Mutations in an antibody Fv directed at a bacterial Roadblock/LC7 domain protein

The target is a bacterial Roadblock/LC7 domain protein with this sequence: MPQPNIGYIRNILNQMAASNPDILGCALVSEDGLPIFSVIPGEIEEDSMSAMSATLYALGERVISDLTSGNLEQVYVKGDQGYVVISSVGQIGTLAVIAKPTAKLGYVLMVLRQVISDLTSSH

The starting Fv, numbered sequentially along each chain, is: VH: QVQLQQPGAELVKPGASVKLSCKASGYNIKAFAMNWVKQRPGQGLEWIGNIMPLFGLINYNERFKSKATLTVDTSSSTAYMQLSSLTSDDSAVYYCARLHLSKEYFDYWGQGTLVTVSA VL: EIVMTQAAPSVPVTPGESVSISCRSSKSLLESNGKSYLYWFLQRPGQSPQLLIYRASNRYSGVPDRFSGSGSGTAFTLRISRVEAEDVGVYYCLQNLEDPYTFGAGTKLELK

Computed backbone of the complex, before any changes:
């Protein structure tokens, strides 16, 4: 059982985009909306992406709570040049993944689930 | 705008403990790894360990495992290092330094606290 | 533990000259992601260390372009062109490929 350290977390996050060509980038954002980690395509500002992700996720939580009384699992925003999936990472915050428009959602969700599991494995 | 503020000096007796502070401002202390580094007068640098509260990570250099304890109080945005069972070998300047996880660099350092252990 | 070696404890220099400072690691610092986890710091007299170069060759924001880093694997070089009086101090290399993070012993840049 390897001891987790900063290098371990760094490798998980870097490998998500590096090992998955359909994934264009990602952003890990704290509950407070502050950027923790990002690999974002183009010239998008890290602070702007973090604020947008936090706002979308918070609105999704309200919508699901009010309309279904349930808990939000993910936010999915699709455009013609790609899509974004935002999921909770336990008490750490939220993870947003930017994917190519042709990326299969099931695959992206599987990668996202694995990364979240790795990030929330303590001890 | 980012600052890591450390007290300038601590005078302590042999055998005692001291708790060194590093107050972070201008960023969220939970989102970065805080590193601690020792420098004896006129000597080089030794890494003590780091802490990243968001991931529940605390890692120590084996040489310091029985000497140092790292904590963070997120409500006061302050990182702490407690040094125990002080001897003259512990007399040094102690720095805190921030590691940016995504950019992978050490961009801000505190000014250091000089710990003097004297009888 | 990765041992970092800076063979020269000091280098005398005349302002305007160019100088190179070497650092060697006992293990390759190149990760499978193509990044070398080697850093250069300057510690001026009475000050805390300041970052110059990260991941072997990337200049930190605000660092003058007369500073450059090169190297890969186990051998690394910090080059300072047209040395200025404000460049005096001790230069340290650091690896953070694996725990414990380790520094070289430092190379002091001195005015002749």
């Amino acid at each position: 059982m390897p001891q987790p350290n900063i290098g371990y977390i760094r490798n998980i996050l870097n490998q998500m985009a590096a090992s998955n060509p359909d994934i264009l980038g990602c952003a890990l954002v704290s509950e407070d909306g502050l950027p923790i980690f990002s690999v974002i395509p183009g010239e998008i500002e890290e602070d702007s992406m973090s604020a947008m992700s936090a706002t979308l996720y918070a609105l999704g939580e309200r919508v699901i709570s009010d309309l279904t009384s349930g808990n939000l699992e993910q936010v999915y925003v699709k455009g013609d040049q790609g899509y974004v999936v935002i999921s909770s990472v336990g008490q750490i915050g939220t993870l947003a993944v930017i994917a190519k428009p042709t990326a299969k959602l099931g695959y992206v969700l599987m990668v996202l689930r694995q990364v979240i599991s790795d990030l929330t494995s303590s001890h | 705008q980012v600052q890591l503020q450390q007290p300038g000096a601590e005078l302590v007796k042999p055998g005692a403990s001291v708790k060194l502070s590093c107050k972070a401002s201008g960023y969220n202390i939970k989102a970065f790894a805080m590193n601690w580094v020792k420098q004896r007068p006129g000597q080089g640098l030794e890494w003590i360990g780091n802490i990243m509260p968001l991931f529940g990570l605390i890692n120590y250099n084996e040489r310091f495992k029985s000497k140092a304890t790292l904590t963070v109080d997120t409500s006061s945005s302050t990182a702490y290092m407690q040094l125990s069972s002080l001897t003259s070998d512990d007399s040094a300047v102690y720095y805190c330094a921030r590691l940016h996880l995504s950019k992978e660099y050490f961009d801000y350092w505190g000014q250091g606290t000089l710990v003097t252990v004297s009888a | 533990e990765i041992v970092m070696t800076q063979a020269a404890p000091s280098v005398p220099v005349t302002p305007g000259e160019s100088v190179s400072i070497s650092c060697r690691s006992s293990k390759s610092l190149l990760e499978s992601n193509g990044k070398s986890y080697l850093y250069w710091f300057l510690q001026r007299p009475g000050q805390s260390p300041q970052l110059l170069i990260y991941r072997a060759s990337n200049r930190y924001s605000g660092v003058p372009d007369r500073f450059s880093g090169s190297g890969s694997g186990t051998a690394f070089t910090l080059r300072i062109s047209r040395v200025e009086a404000e460049d005096v101090g001790v230069y340290y290399c650091l690896q953070n490929l694996e725990d414990p993070y380790t520094f070289g012993a430092g190379t002091k840049l001195e005015l002749k």

Every structure and every statement about binding here comes from computational prediction, not from measurement.

The first candidate carries heavy-chain M52F and is predicted to bind far more strongly than the starting design. In CDR-H2, methionine and phenylalanine both rest against Ile6 in a target helix, and the light-chain Leu97 backbone gains a hydrogen bond to target Arg10. The broad, rigid ring plausibly fills the space beside Ile6 better than a flexible methionine. This candidate becomes the template.

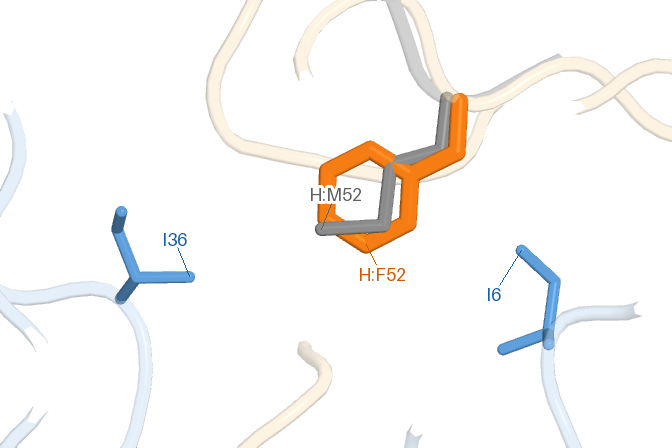
Heavy-chain M52F near target Ile6 and Ile36, with the old side chain gray, the new one orange and target residues blue. In every panel, a dashed line is a polar contact in that particular model; the discussion ignores those that don't recur across predictions.

With light-chain E31L, predicted binding deteriorates sharply. This CDR-L1 position only grazes target Asn11 as either residue, and heavy-chain Leu99 gains contact with target Ile6. These contacts do not explain the loss. The template keeps its glutamate.

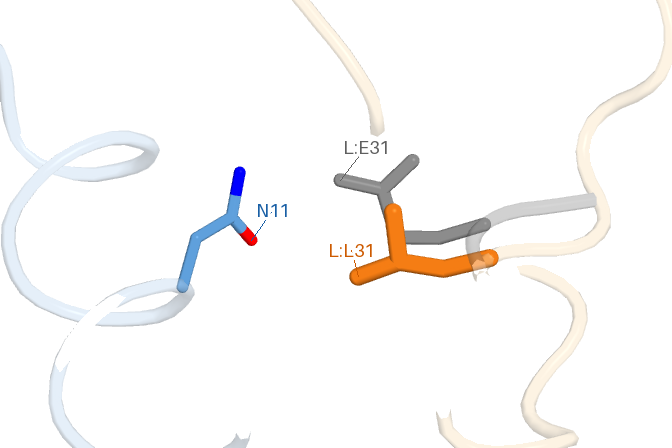
Light-chain E31L near target Asn11.

Computed binding strength for heavy-chain G56N is about level with the template. Neither glycine nor asparagine at this CDR-H2 position makes lasting contact with the target, so the added amide apparently has nothing to engage. The mutation is not kept.

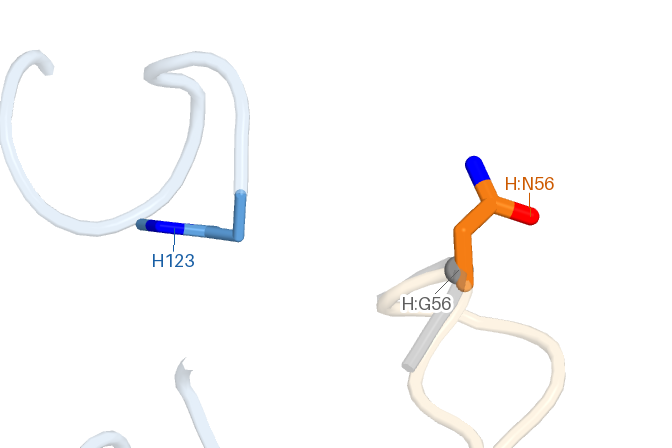
Heavy-chain G56N with target His123.

Heavy-chain L57I is expected to impair binding. In CDR-H2, Leu57 lies across target Pro4, Asn5 and Ile6, whereas isoleucine keeps Asn5 and Ile6 but trades Pro4 for Ile9. Both are hydrophobic and equal in size, so shape probably matters: leucine branches farther from the backbone and may suit the loop leading into the helix better. Leu57 stays.

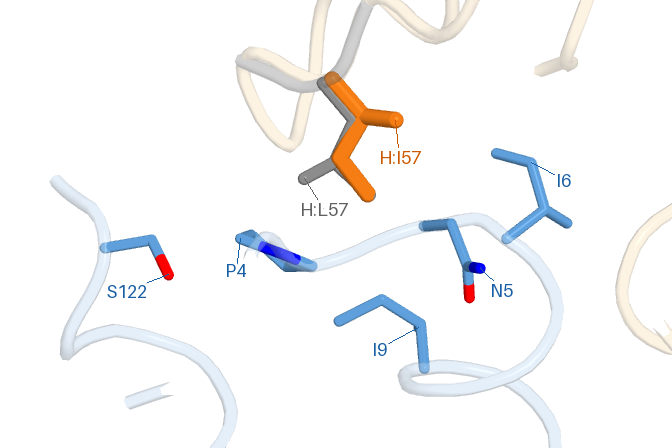
Heavy-chain L57I with target Pro4, Asn5, Ile6, Ile9 and Ser122.

The candidate combining heavy-chain N50D/N59Y with light-chain K35G is predicted to be a far weaker binder than the template. Beforehand, heavy-chain Asn50 brushes target Ile6, heavy-chain Asn59 hydrogen bonds to the Pro4 backbone and lies against Asn5, and light-chain Lys35 hydrogen bonds to target Asn14. The mutant cannot be placed reliably on the target, so its contacts are unknown. Removing hydrogen bond donors and putting a charge near Ile6 could both be costly, but no single mutation can be blamed. None is kept.

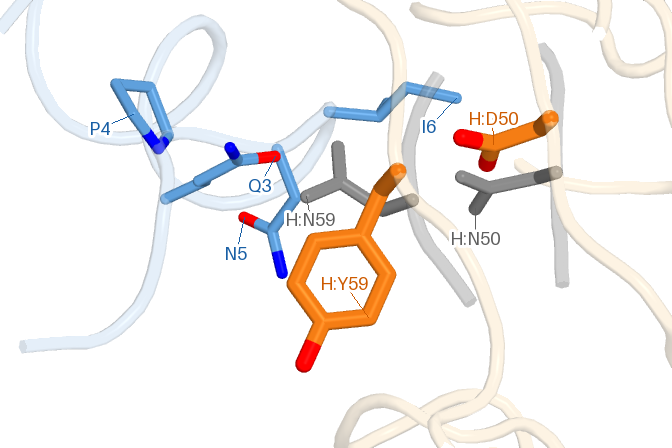
Heavy-chain N50D/N59Y with target Gln3, Pro4, Asn5 and Ile6.

On introducing heavy-chain F52L, modelled binding declines. Leucine only skims target Ile6, which phenylalanine contacts firmly. Heavy-chain Ala33 and Leu57 also lose Ile6, and heavy-chain Asn28 loses target Leu34. New contacts from heavy-chain Leu101 to Ile6 and Ile36, and from Ser102 to Pro35, apparently do not compensate. With methionine and leucine both ranking below phenylalanine, the position seems to need a ring's size or shape as well as hydrophobicity. Phe52 stays.

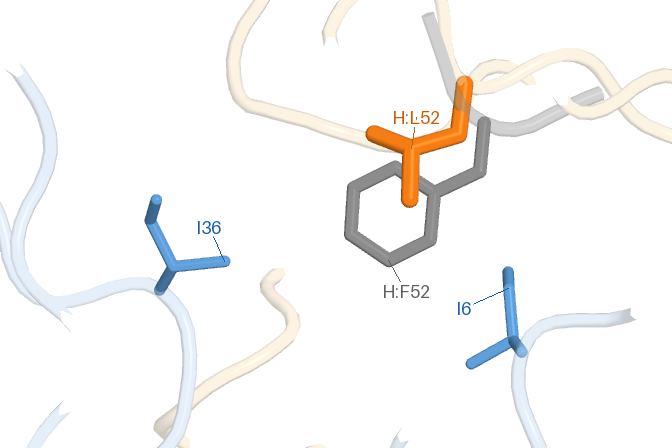
Heavy-chain F52L near target Ile6 and Ile36.

Predicted binding strength for heavy-chain A31D/G56S/L101F is higher than for the template. In CDR-H3, Leu101 contacts target Arg10 and Phe37. Phe101 keeps these, extends to Ile6, Ile9, Leu13 and Ile36, and forms a backbone hydrogen bond to Arg10. In CDR-H1, Ala31 only grazes target Ile36, while Asp31 lies against Leu34 but close to the like charge of Asp32. Position 56 remains out of contact.

Elsewhere on the heavy chain, Lys30 gains a salt bridge to target Glu31, Phe32 replaces Asn28 against Leu34, Ser102 moves from Phe37 to Ile36, and Ala33 loses Ile6. A ring bridging the hydrophobic faces of helix and strand is a plausible source of the gain, but no candidate isolates it. All three mutations enter the template.

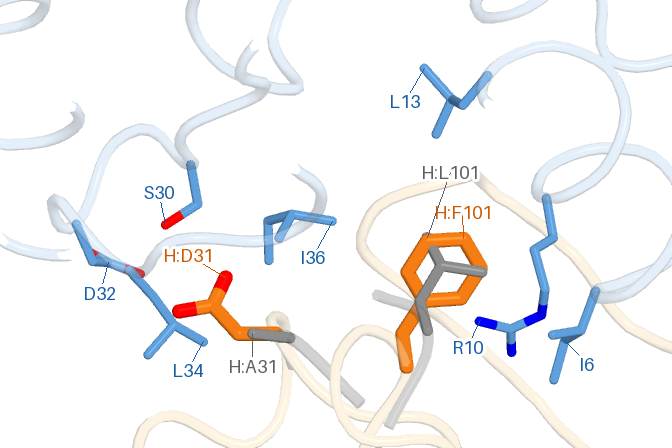
Heavy-chain A31D and L101F with target Ile6, Arg10, Leu13, Ser30, Asp32, Leu34 and Ile36.

Heavy-chain D31W/N50Y/I58Q brings a large predicted impairment. Trp31 removes the charge near target Asp32 but contacts Ser30 instead of Leu34. Tyr50 presses against target Ile6 and hydrogen bonds to its backbone, where asparagine was only a loose neighbour. Gln58 no longer makes the backbone hydrogen bond from Ile58 to target Gln3. Heavy-chain Phe32, Phe55 and Leu57 lose Leu34, Ile36 and Ile9, respectively. The bulky new rings may displace surrounding contacts, although the individual effects cannot be separated. The template is unchanged.

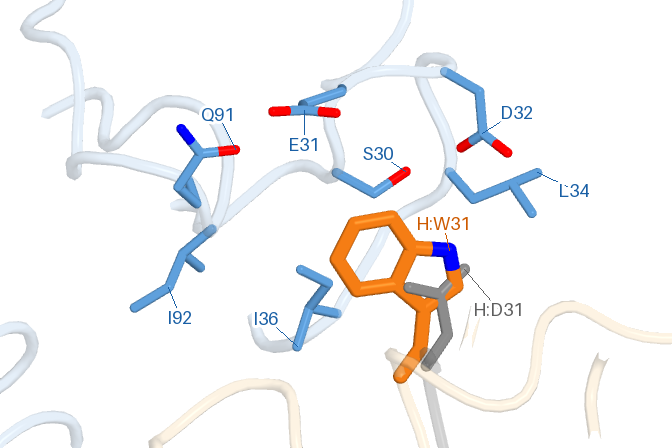
Heavy-chain D31W with target Ser30, Glu31, Asp32, Leu34, Ile36, Gln91 and Ile92.

The candidate with heavy-chain D31Q/S102A and light-chain Y37G is predicted to bind about as well as the template. Gln31 replaces the charge repulsion with a hydrogen bond to target Asp32 but gives up Leu34. Ala102 contacts target Phe37 instead of Ile36, and Gly37 loses the tyrosine's marginal contact with Arg10. The salt bridge from heavy-chain Lys30 to Glu31 disappears, as do the contacts of Phe32 with Leu34 and Phe55 with Ile36. Gains and losses may cancel, and the set is not adopted.

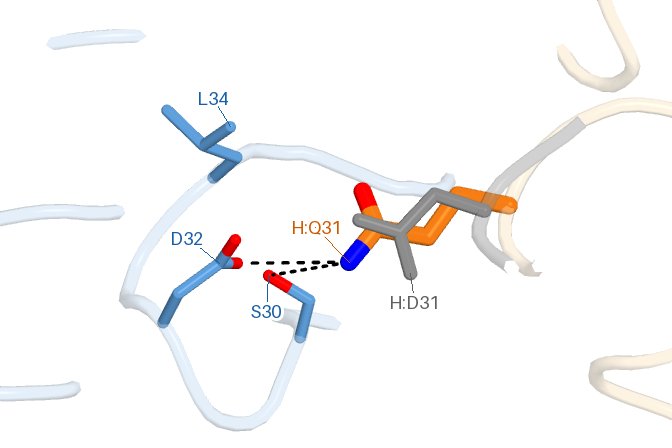
Heavy-chain D31Q with target Ser30, Asp32 and Leu34.

With heavy-chain S102G, predicted binding holds steady. Serine rests against target Ile36, whereas glycine forms a backbone-to-backbone hydrogen bond with that strand residue. One modest interaction seems to substitute for another, suggesting that the serine side chain is dispensable. The template retains Ser102.

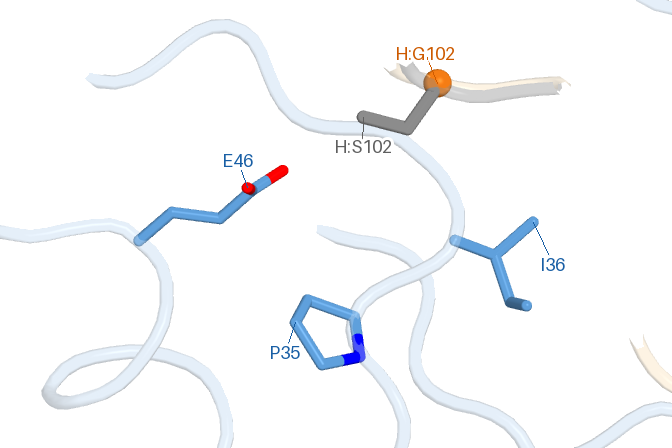
Heavy-chain S102G with target Pro35, Ile36 and Glu46.

Modelled binding strength for heavy-chain H100D exceeds that of the template. Neither residue holds a steady contact with the target, so direct interactions do not explain the gain. Aspartate might influence the shape of CDR-H3 next to Phe101, or act through longer-range electrostatics. This candidate becomes the template.

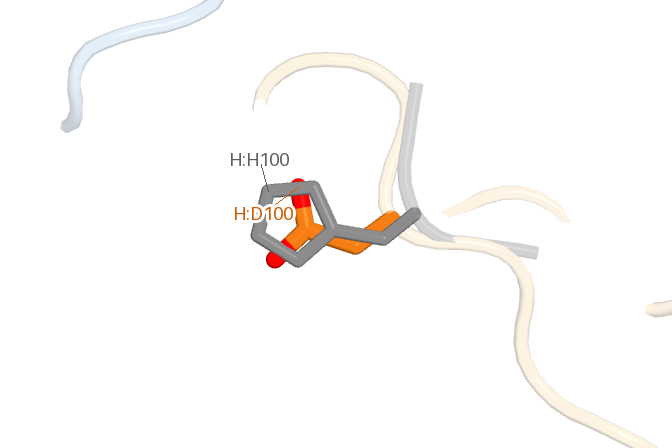
Heavy-chain H100D, with no target residue near enough to be drawn.

Heavy-chain L54Y is expected to impair binding severely. In CDR-H2, Leu54 sits against target Ile36 and Ile92. Tyrosine keeps both, adds Leu28 and Ser30, and hydrogen bonds to the Ile92 backbone, but neighbouring heavy-chain Phe55 loses its own contact with Ile92. The larger residue may crowd Phe55 or bury its hydroxyl at a cost, so a wider reach need not mean a better fit. Leu54 stays.

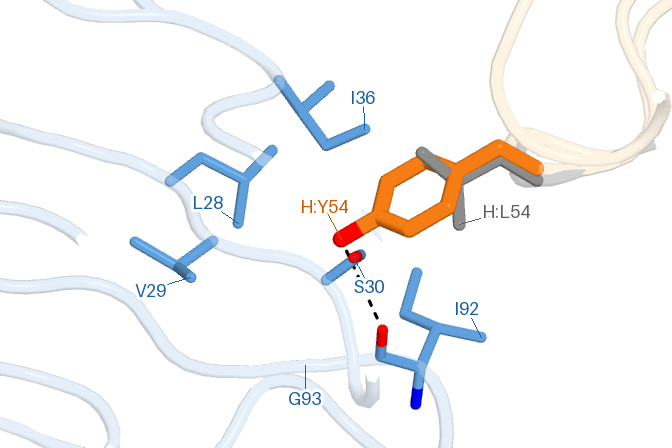
Heavy-chain L54Y with target Leu28, Val29, Ser30, Ile36, Ile92 and Gly93.

Relative to the template, light-chain N33V is predicted to be an equally good binder. In CDR-L1, asparagine makes only glancing contact with target Asn14, and valine sits more closely against it. A nonpolar group probably gains little from this polar partner. The mutation is not kept.

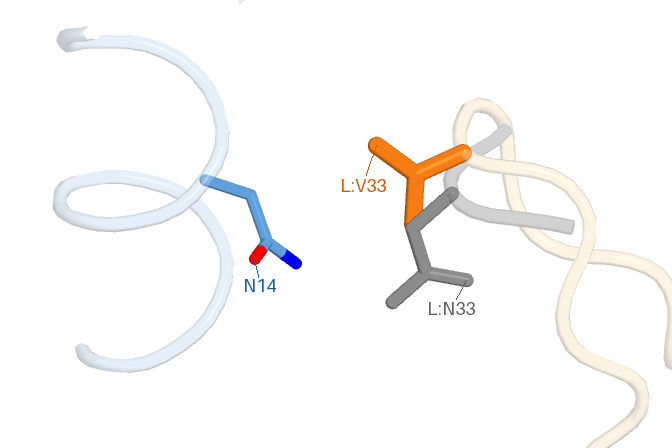
Light-chain N33V near target Asn14.

With heavy-chain N59K, computed binding deteriorates. Lysine preserves the contact with target Asn5 but loses the asparagine's hydrogen bond to the Pro4 backbone. A short amide appears better placed for that bond than a long, flexible, charged side chain. The earlier combination containing N59Y also removed this amide, which is consistent with that reading without confirming it. Asn59 stays.

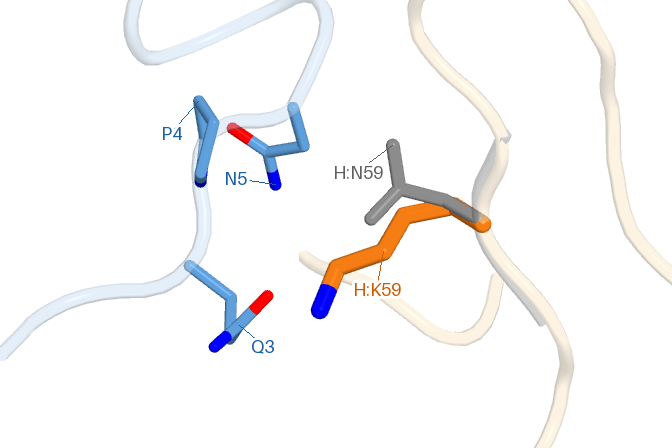
Heavy-chain N59K with target Gln3, Pro4 and Asn5.

The best design overall carries heavy-chain A31D/M52F/G56S/H100D/L101F and the original light chain. It has a confidently modelled interface and is predicted to bind far better than the starting Fv. Its sequence is: VH: QVQLQQPGAELVKPGASVKLSCKASGYNIKDFAMNWVKQRPGQGLEWIGNIFPLFSLINYNERFKSKATLTVDTSSSTAYMQLSSLTSDDSAVYYCARLDFSKEYFDYWGQGTLVTVSA VL: EIVMTQAAPSVPVTPGESVSISCRSSKSLLESNGKSYLYWFLQRPGQSPQLLIYRASNRYSGVPDRFSGSGSGTAFTLRISRVEAEDVGVYYCLQNLEDPYTFGAGTKLELK

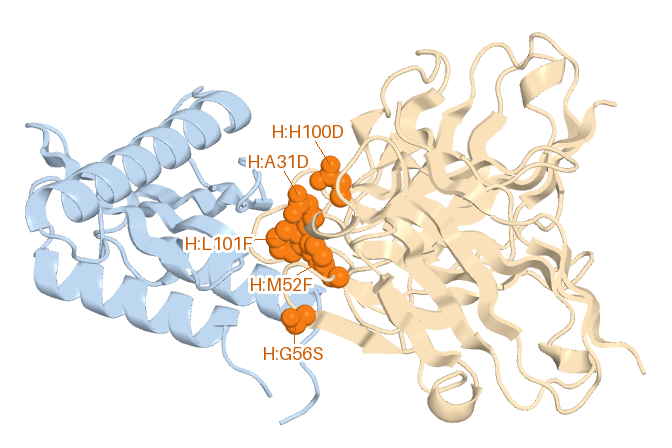
The final complex, with the target pale blue, the binder pale orange and side chains that differ from the start as orange spheres.

The predictions favor a binder that covers the hydrophobic surface formed by target Ile6, Ile9 and Leu13 in the helix and Leu28, Ile36, Phe37 and Ile92 in the strands. The heavy chain carries most of this interface. Position 52 does best with phenylalanine against Ile6, positions 54 and 57 with leucine, and Phe55 and Phe101 span helix and strands, although Phe101 was assessed only in combination. Away from direct contact, aspartate is preferred to histidine at heavy-chain position 100.

Around this core, the favored design pairs polar groups with specific partners. Heavy-chain Asn59 hydrogen bonds to the target Pro4 backbone, the Ile58 backbone to Gln3, Asn28 to Asp32, and light-chain Asp99 to Asn5. Heavy-chain Lys30, Lys103 and Glu104 form salt bridges with target Glu31, Glu46 and Arg10, respectively. Of these binder residues, only Asn59 was mutated alone.

Heavy-chain positions 56 and 102 and light-chain position 33 tolerate the substitutions tried. The predictions disfavor aliphatic residues like leucine or methionine at heavy-chain 52, tyrosine at 54, isoleucine at 57, lysine at 59 and leucine at light-chain 31. Both combinations that altered heavy-chain Asn50 also fare poorly, so that position warrants caution even though its own role is unresolved.